The starting design was a 117-residue nanobody modelled against U2 small nuclear ribonucleoprotein A' from Saccharomycetaceae. It laid CDR3 across the target's strands, with CDR1 alongside and part of its framework against a helix near the target's C-terminus.

Target sequence: MKITPSTVIDAPTYYASYFNGRLDTDKVLILRDLNLESDGDSMPTVLSQIPIPTNVVDMTNNDLTQLPPLQKRADIHTLLLSRNRIVSIDGRLLPTNILNLSLANNGIDRLEQLNGLRNSPQSLENLNLRGNAICYFEDYRSHVLSLLPQLKVLDFQKVKGEELEHITSRKFDSNAASTGSSKGSSRDKDAEVMSNVVSKMDEKAKQNLRDQLAKATTLAEIERLEKVLAGEV

Starting nanobody: QVQLQESGGGLVEAGGSLRLSCLGSGLFSWFDETGWFRQAPGKEREFVASISSSGGTTNYADSVKGRFTISRDNAKNTVYLQMSSLKPEDTAVYYCAGLYEFGLVVWGQGTQVTVSS

Predicted complex (target, then binder):
Amino acid sequence: MKITPSTVIDAPTYYASYFNGRLDTDKVLILRDLNLESDGDSMPTVLSQIPIPTNVVDMTNNDLTQLPPLQKRADIHTLLLSRNRIVSIDGRLLPTNILNLSLANNGIDRLEQLNGLRNSPQSLENLNLRGNAICYFEDYRSHVLSLLPQLKVLDFQKVKGEELEHITSRKFDSNAASTGSSKGSSRDKDAEVMSNVVSKMDEKAKQNLRDQLAKATTLAEIERLEKVLAGEV
Amino acid sequence: QVQLQESGGGLVEAGGSLRLSCLGSGLFSWFDETGWFRQAPGKEREFVASISSSGGTTNYADSVKGRFTISRDNAKNTVYLQMSSLKPEDTAVYYCAGLYEFGLVVWGQGTQVTVSS
């Protein structure tokens, strides 16, 4: 089915909370279960009619073969494309401030089909590719992280520092002329490193809690994590 | 605009029962989990109960275990909270909530429950 202006105008909308439990903070537009097809002629124009602001676009369970062209939308931070047929992936089409992308159950069966993710906005932090055959390939996570080194969570599992260090080490090894050097130590440099460690620990603790919220699968877990972020624990 | 719609609140005597309903207008198959939160005057919102989209998994706050039962009727797109042995401490606004992907929660407008002593 081709998308039409009435598809967008008549689409249900909801309000959702993210991180702090405030009511009606994010607007969700529902375009799921409509048998929508990727259409290069009409889809860009029709999607441009999505109301501003819209923070979450749900296109789950359609017949899309390509990412929907939403690159002009800075207000959309979450795009749900699970249960489509998306095998043509160009990260340049993603919303410019995207945080969360679901491509679960799209029939992606070759790692090369993900290569266009390299063009994704630097804001992209959370990717779900579960239910694709590529998830069972030996170098799956390494391949995704080489395309998206900014990623914080992949398939509801936090990206570990070890995984990023492995990718960085391989890049340095393949470049031969670049080796990591240990920094010379000094008292000023040691004090700066300790100050940075304390600062990064605070940011790391906050990011860890946000990552747990992104992985949360129960409403009770969300309540607990929101209380910790609000300083009640 | 489609919203989670709570109903069934009201005034009830201590020891009494109420059944809350949450109508999702087709939404409940889209959530991983649906449940209830409550907020008493001057208190933070707290979790009450939840049920998975399949209905196979339920969770309850310790304060309501054995007194409250959550259930769902997928044919009616409705989730229920059966509240029994009500106490004045159960007085609150009860909110229906749906857990969406990436930790997003869709909220209803709330329904008042008042338990008189």
């Amino acid at each position: 089915m081709k998308i039409t202006p009435s598809t967008v105008i008549d689409a249900p909308t909801y309000y959702a909370s993210y991180f702090n439990g405030r009511l009606d903070t994010d607007k969700v537009l529902i375009l799921r279960d409509l048998n929508l097809e990727s259409d290069g002629d009409s889809m860009p124009t029709v999607l441009s009619q999505i109301p501003i602001p819209t923070n979450v676009v749900d296109m789950t369970n359609n017949d899309l073969t390509q990412l929907p062209p939403l690159q002009k939308r800075a207000d959309i931070h979450t795009l749900l494309l699970s249960r489509n047929r998306i095998v043509s992936i160009d990260g340049r089409l993603l919303p410019t401030n995207i945080l969360n992308l679901s491509l679960a159950n799209n029939g992606i069966d070759r790692l090369e089909q993900l290569n266009g993710l390299r063009n994704s906005p630097q804001s992209l932090e959370n990717l779900n590719l579960r239910g694709n055959a590529i998830c069972y390939f030996e170098d799956y996570r390494s391949h995704v992280l080489s395309l998206l080194p900014q990623l914080k969570v992949l398939d509801f599992q936090k990206v570990k520092g070890e995984e990023l260090e492995h990718i960085t080490s391989r890049k340095f090894d393949s470049n031969a002329a670049s080796t990591g050097s240990s920094k010379g130590s000094s008292r000023d440099k040691d004090a700066e490193v300790m100050s940075n460690v304390v600062s990064k620990m605070d940011e790391k603790a906050k990011q860890n809690l946000r990552d747990q919220l992104a992985k949360a699968t129960t409403l009770a877990e969300i309540e607990r994590l929101e209380k910790v972020l609000a300083g009640e624990v | 605009q489609v919203q989670l719609q709570e109903s069934g609140g009201g005034l009830v005597e201590a020891g009494g029962s109420l059944r809350l309903s949450c109508l999702g207008s087709g939404l409940f198959s889209w959530f991983d989990e649906t449940g209830w939160f409550r907020q008493a005057p001057g208190k933070e919102r707290e979790f009450v109960a939840s049920i998975s989209s399949s209905g196979g998994t339920t969770n309850y706050a310790d304060s309501v275990k054995g007194r409250f039962t959550i259930s769902r009727d997928n044919a009616k797109n409705t989730v229920y909270l059966q509240m029994s042995s009500l106490k004045p401490e159960d007085t609150a606004v009860y909110y229906c909530a749906g857990l969406y992907e990436f930790g997003l929660v869709v909220w209803g407008q709330g329904t008042q429950v008042t338990v008189s002593s």

Every structure and outcome here reflects how a prediction model saw the interface, and nothing was measured at the bench. Numbering is sequential along each chain, with no antibody scheme.

In the binder's CDR3, Tyr100 hydrogen-bonded to target Asp58, Glu101 to target Ser102 and Asn128, and the Val105 backbone to that of target Ser17. Binder Trp30 rested on target Tyr14, Ile30 and Arg32, while binder Phe37 and Phe47 leaned on target Leu219 and Glu223.

The first mutant combined E33M, G103E and V105I. Binder Glu33 had touched target Thr218 and Leu219, Gly103 had grazed Ser17 and the region around Leu213, and Val105 had met Ser17, Leu219 and Ile222. The result was a predicted loss. In a shifted pose, Met33 reached target Gln212, Leu213 and Ala216, and Glu103 formed a salt bridge with Arg210, but Ile105 lacked the backbone bond to Ser17. Losing that bond may have outweighed the new contacts.

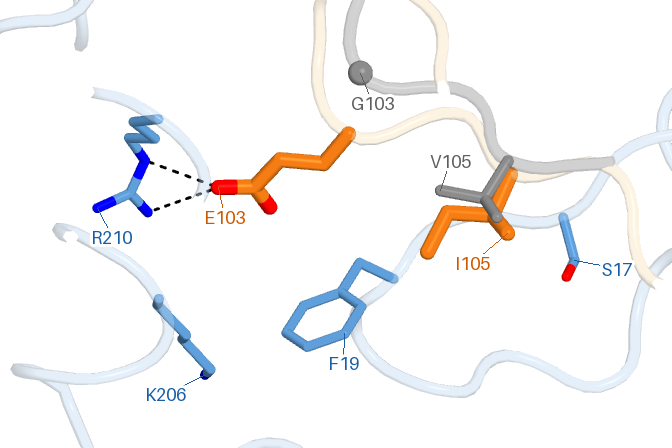
G103E and V105I near target Ser17, Phe19, Lys206 and Arg210, with the old binder laid onto the new pose (old side chains gray, new ones orange, target residues blue). Dashes in these pictures mark polar contacts in a single prediction; the text goes by what most predictions agree on, which may be fewer bonds.

Next came T34N, F102L and L104I, again on the starting design. Binder Thr34 had skimmed target Leu219, Phe102 had covered a patch including Leu80, Asn100 and Phe156, and Leu104 had sat against Ala16, Tyr18 and Val56. This was computed to be strongly unfavorable. The model could not place the binder reliably, so there were no new contacts to read. Both CDR3 replacements stayed hydrophobic, hinting that shape matters, though T34N could also have been responsible.

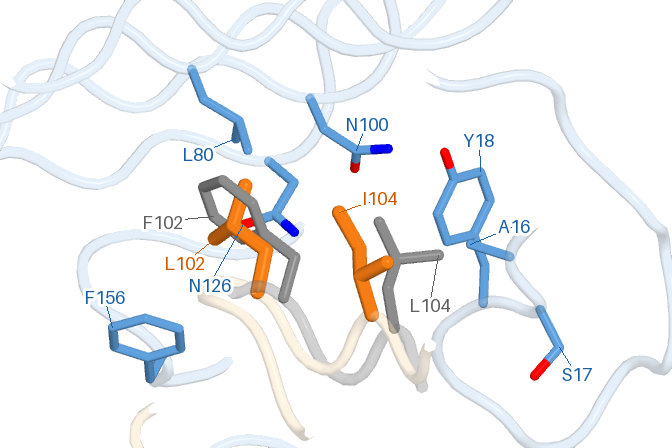
F102L and L104I, with target residues including Tyr18, Leu80, Asn100 and Phe156.

Another mutant carried Y100L, F102I and L104Y. Binder Tyr100 had contacted target Val28, Asp58 and Leu80, next to the patches under Phe102 and Leu104. By the model, it was far less likely to bind. No dependable pose emerged, perhaps because three side chains that fitted the strands changed size at once.

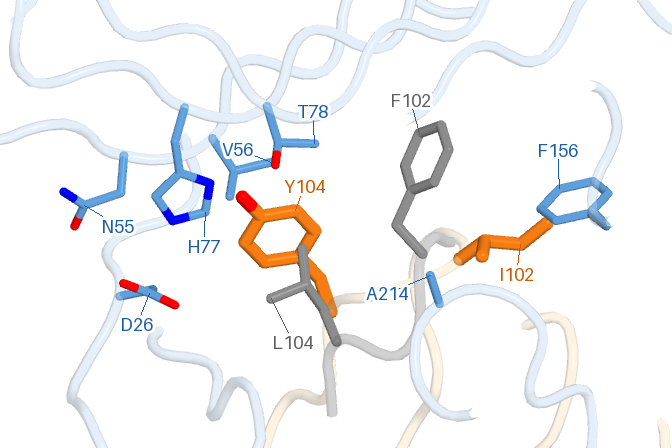
F102I and L104Y laid onto the earlier design's pose, near target Asp26, Val56, Thr78 and Phe156.

F28L, E33M and G103E were then tried together. Binder Phe28 had no consistent partner, Glu33 had hydrogen-bonded to the backbone of target Leu219, and Gly103 had made only glancing contacts. The combination gave a predicted gain and became the current lead. The pose shifted, putting Met33 on target Ala216 and Glu103 on Phe19 and Val193, while Leu28 stayed unengaged. Binder Trp30 also picked up target Pro12, and binder Phe31 found Tyr14. Since the first mutant shared two of these replacements, keeping Val105, adding Leu28, or both probably made the difference.

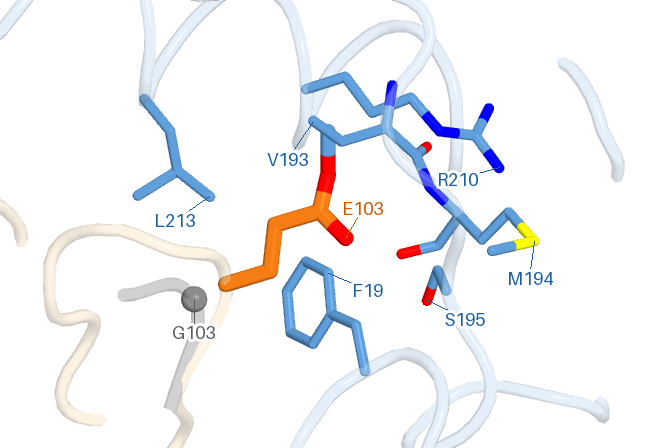
G103E near target Phe19, Val193 and Arg210, with the old binder laid onto the new pose.

On that lead, G26D replaced a CDR1 glycine that had brushed target Tyr14. It was computed to be unfavorable. Asp26 found no lasting partner, and although binder Leu27 regained target Tyr14, binder Phe31 lost it and Val2 lost a backbone bond to target Thr13. Glycine may have allowed a loop shape that aspartate disfavors.

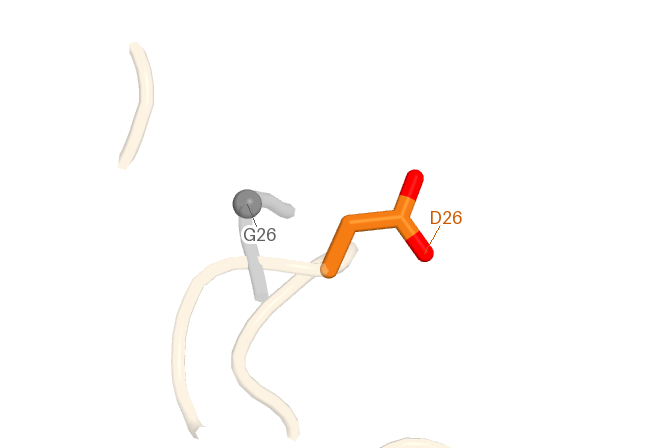
G26D, with the old binder laid onto the new pose and no target residue close enough to draw.

The following mutant joined W30F, Y100G and E103F. Binder Trp30 had spanned target Pro12, Tyr14, Ile30 and Arg32, Tyr100 had touched Val28, and Glu103 had met Phe19 and Val193. A large predicted loss followed. With the pose shifted, Phe30 kept only target Ile30 and Arg32, Gly100 held nothing steadily, and Phe103 merely skimmed Ser17 and Tyr18. All three sites lost packing, so the cost may have been shared.

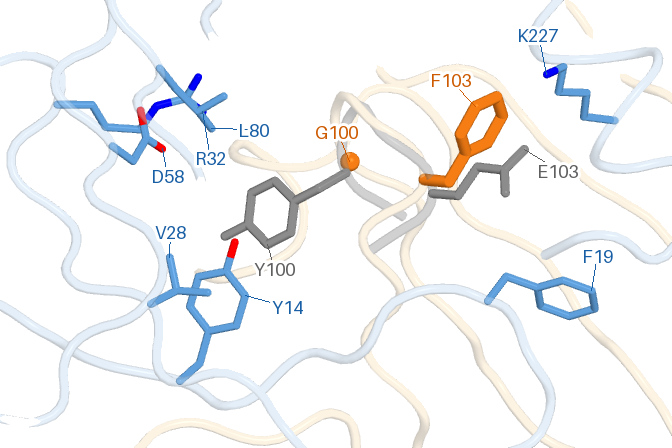
E103F and Y100G, with target residues including Phe19, Val28, Arg32 and Asp58.

L99F changed a CDR3 leucine that had rested against target Leu213. The model judged this mutant less likely to bind. It docked differently, with Phe99 just reaching target Met201, which suggests the rigid ring did not fit where leucine had.

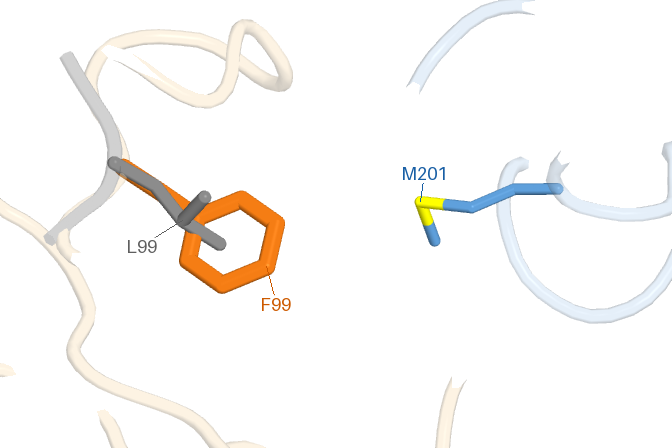
L99F near target Met201, with the old binder laid onto the new pose.

F31W, L99P and E103D came as a set. Binder Phe31 had contacted target Tyr14, Leu99 had touched Leu213, and Glu103 had reached Phe19 and Val193. The outcome was a predicted loss. The binder shifted, Trp31 and Pro99 had no stable contacts, and Asp103 only grazed target Ser17 and Tyr18. Proline may have constrained the base of CDR3, but its effect was not isolated.

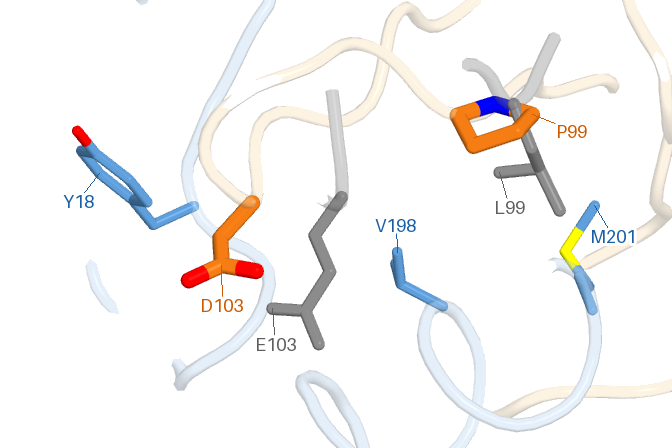
E103D and L99P near target Tyr18, Val198 and Met201, with the old binder laid onto the new pose.

L27V, S50D and E101Y altered all three CDRs. Binder Leu27 had lightly touched target Tyr14, Ser50 had no regular partner, and Glu101 had hydrogen-bonded to Ser102 and Asn128 while contacting Phe156. Together they were computed to be very unfavorable. In the shifted pose, Val27 was disengaged, Asp50 met target Met194, and Tyr101 lay on Thr78 and Leu80. Giving up the glutamate's hydrogen bonds is a plausible cause, though the other replacements may have contributed.

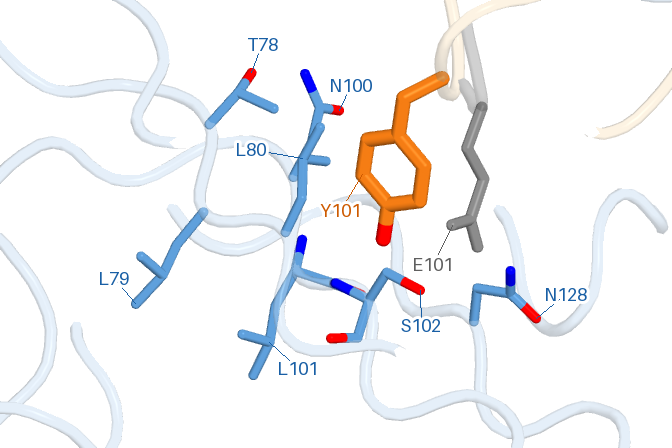
E101Y, with target residues including Thr78, Leu80, Ser102 and Asn128.

Then came Y100H, F102I and E103N. Binder Tyr100 had touched target Val28, Phe102 had covered the patch around Leu80 and Asn126, and Glu103 had contacted Phe19 and Val193. Binding became much less likely, by the model, and no trustworthy pose remained. Every mutant that replaced Phe102 ended this way, which points to its ring without proving the case.

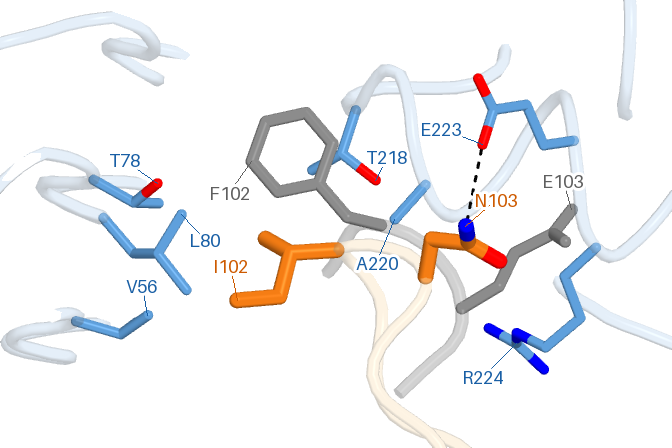
F102I and E103N, with target residues including Val56, Thr78, Leu80 and Glu223.

E103V alone replaced the binder glutamate lying against target Phe19 and Val193. The predicted loss was large. The binder took a different pose, with Val103 on target Asn100 and Asn126, where binder Phe102 had been. A hydrophobic, beta-branched residue here may have encouraged a poorer placement of the loop.

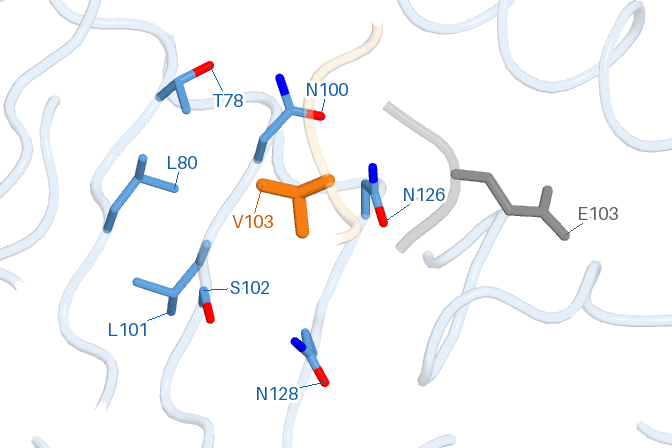
E103V near target Leu80, Asn100 and Asn126, with the old binder laid onto the new pose.

L104Y replaced the leucine seated on target Tyr18, Val56 and Thr78. This was computed to be unfavorable. The pose shifted and Tyr104 made no persistent contact, as might happen if the site were too tight for a ring.

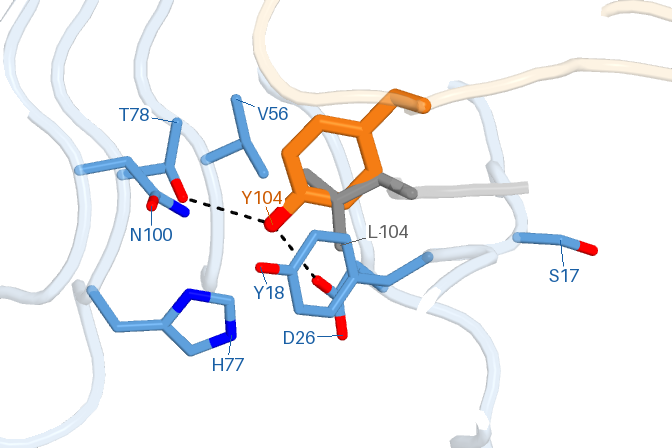
L104Y, with target residues including Tyr18, Asp26, Val56 and Thr78.

L104F changed the same leucine, with its contacts to target Tyr18, Val56 and Thr78. It produced a large predicted loss. Phe104 kept those partners and added target Ala16, Asp26 and His77, while binder Trp30 lost target Tyr14. Touching more residues evidently did not mean fitting better. Both aromatics may have been too bulky, but the contacts do not explain why phenylalanine fared worse.

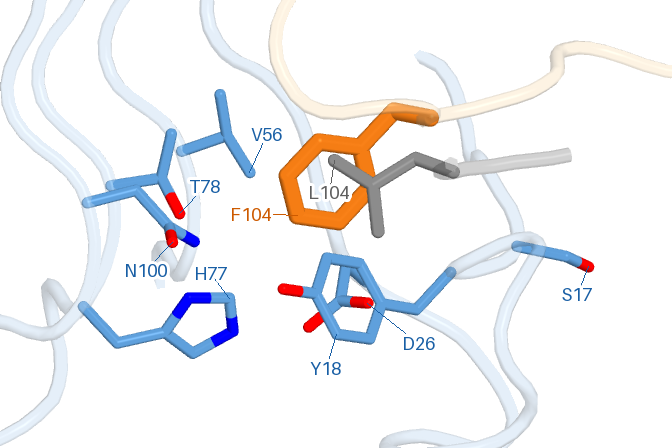
L104F, with target residues including Tyr18, Val56, His77 and Thr78.

E103S returned to the glutamate beside target Phe19 and Val193. The prediction was essentially unchanged, and the current lead stayed. Ser103 only brushed target Ser17, Tyr18 and Phe19, and the shifted binder lost contacts with target Leu209, Gln212 and Leu213. Neither those contacts nor the negative charge seemed essential, so valine's problem was more likely its shape or hydrophobicity.

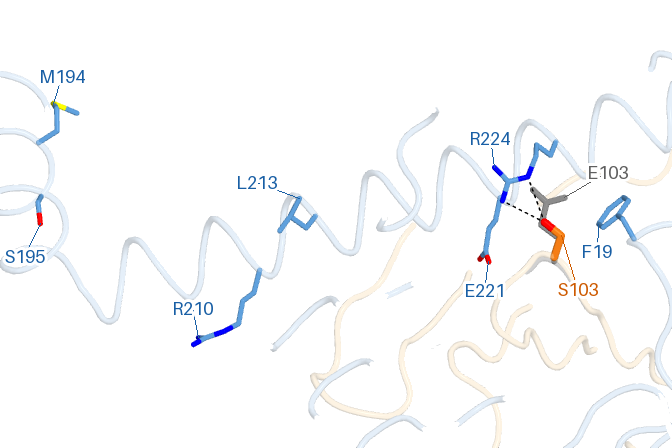
E103S, with target residues including Phe19, Met194, Arg210 and Leu213.

Y100R replaced a tyrosine whose only steady partner in the current lead was target Val28. By the model, this mutant was far more likely to bind, and it became the current lead. Arg100 formed a salt bridge with target Asp58 and a hydrogen bond with Thr60. As the pose shifted, binder Gln3 engaged target Tyr15, and binder Phe47 met Leu209. Arginine's long reach and charged, hydrogen-bonding tip probably suited this polar site well enough to offset the like charge of target Arg32 nearby.

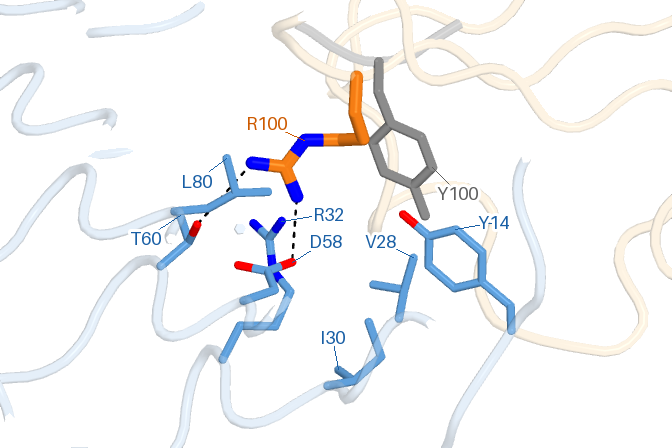
Y100R, with target residues including Val28, Arg32, Asp58 and Thr60.

On the new lead, W30F, R100K and E103L were combined. Binder Trp30 had covered target Pro12, Tyr14, Ile30 and Arg32, Arg100 had held Asp58 and Thr60, and Glu103 had shared a backbone hydrogen bond with Phe19. The set was computed to be highly unfavorable. In a different pose, Lys100 kept the salt bridge but not the bond to target Thr60, Phe30 lacked Tyr14, and Leu103 lost the backbone bond. A positive charge did not suffice in this combination, though any of the three could have done the damage.

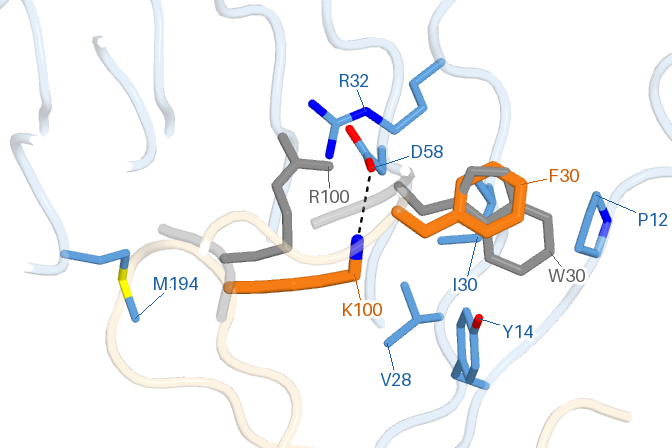
W30F and R100K, with target residues including Pro12, Tyr14, Arg32 and Asp58.

N59D changed a CDR2 asparagine with no lasting target contact. The model returned a predicted loss. Asp59 touched target Gln212, while binder Gln3 lost its hold on target Tyr15 and binder Gln1 moved onto it. These small exchanges do not clearly explain the result.

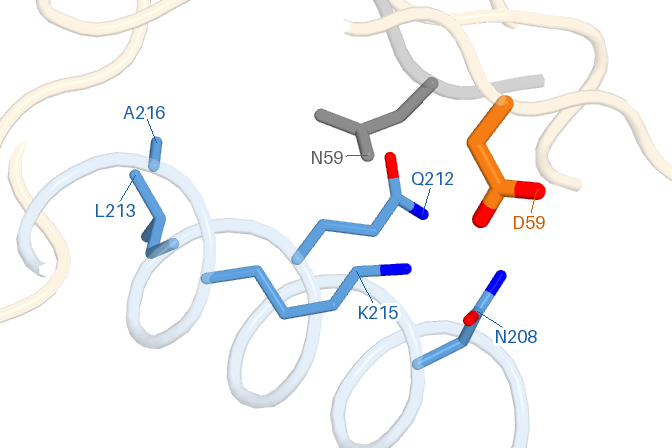
N59D, with target residues including Asn208, Gln212 and Lys215.

The best design overall was therefore the one carrying F28L, E33M, Y100R and G103E. It was a large predicted gain over the start, with a confidently modelled interface.

Final nanobody: QVQLQESGGGLVEAGGSLRLSCLGSGLLSWFDMTGWFRQAPGKEREFVASISSSGGTTNYADSVKGRFTISRDNAKNTVYLQMSSLKPEDTAVYYCAGLREFELVVWGQGTQVTVSS

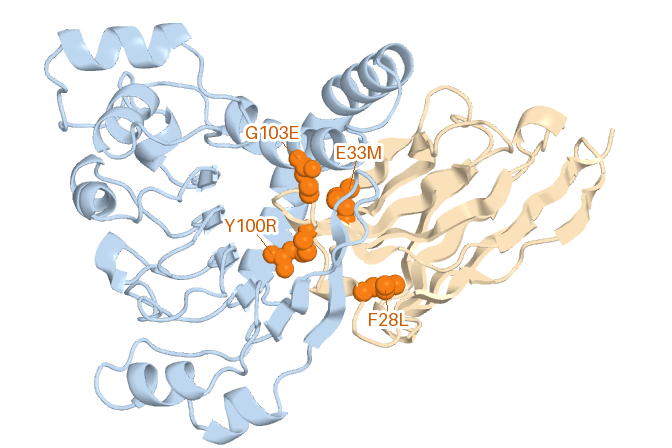
The whole final complex, with the target pale blue, the binder pale orange and the side chains that differ from the start as orange spheres.

For this target, the predictions favor a binder anchored on the strands through CDR3. The clearest preference is for arginine at binder position 100, facing target Asp58 and Thr60. Leucine is favored over aromatic rings at 104, against target Tyr18 and Val56, and over phenylalanine at 99. On weaker evidence from combined replacements, the predictions also favor binder Glu101 for its bonds to target Ser102 and Asn128, Phe102 on the patch around target Leu80, Val105 with its backbone paired to target Ser17, and the broad ring of Trp30 across target Pro12, Tyr14, Ile30 and Arg32.

Binder position 103 accepted glutamate or serine, whereas every mutant with a hydrophobic residue there was a large predicted loss. Aspartate at binder positions 26 and 59 was also disfavored. Contacts with the target's C-terminal region changed from lead to lead, so the predictions give more reason to preserve the grip on the strands.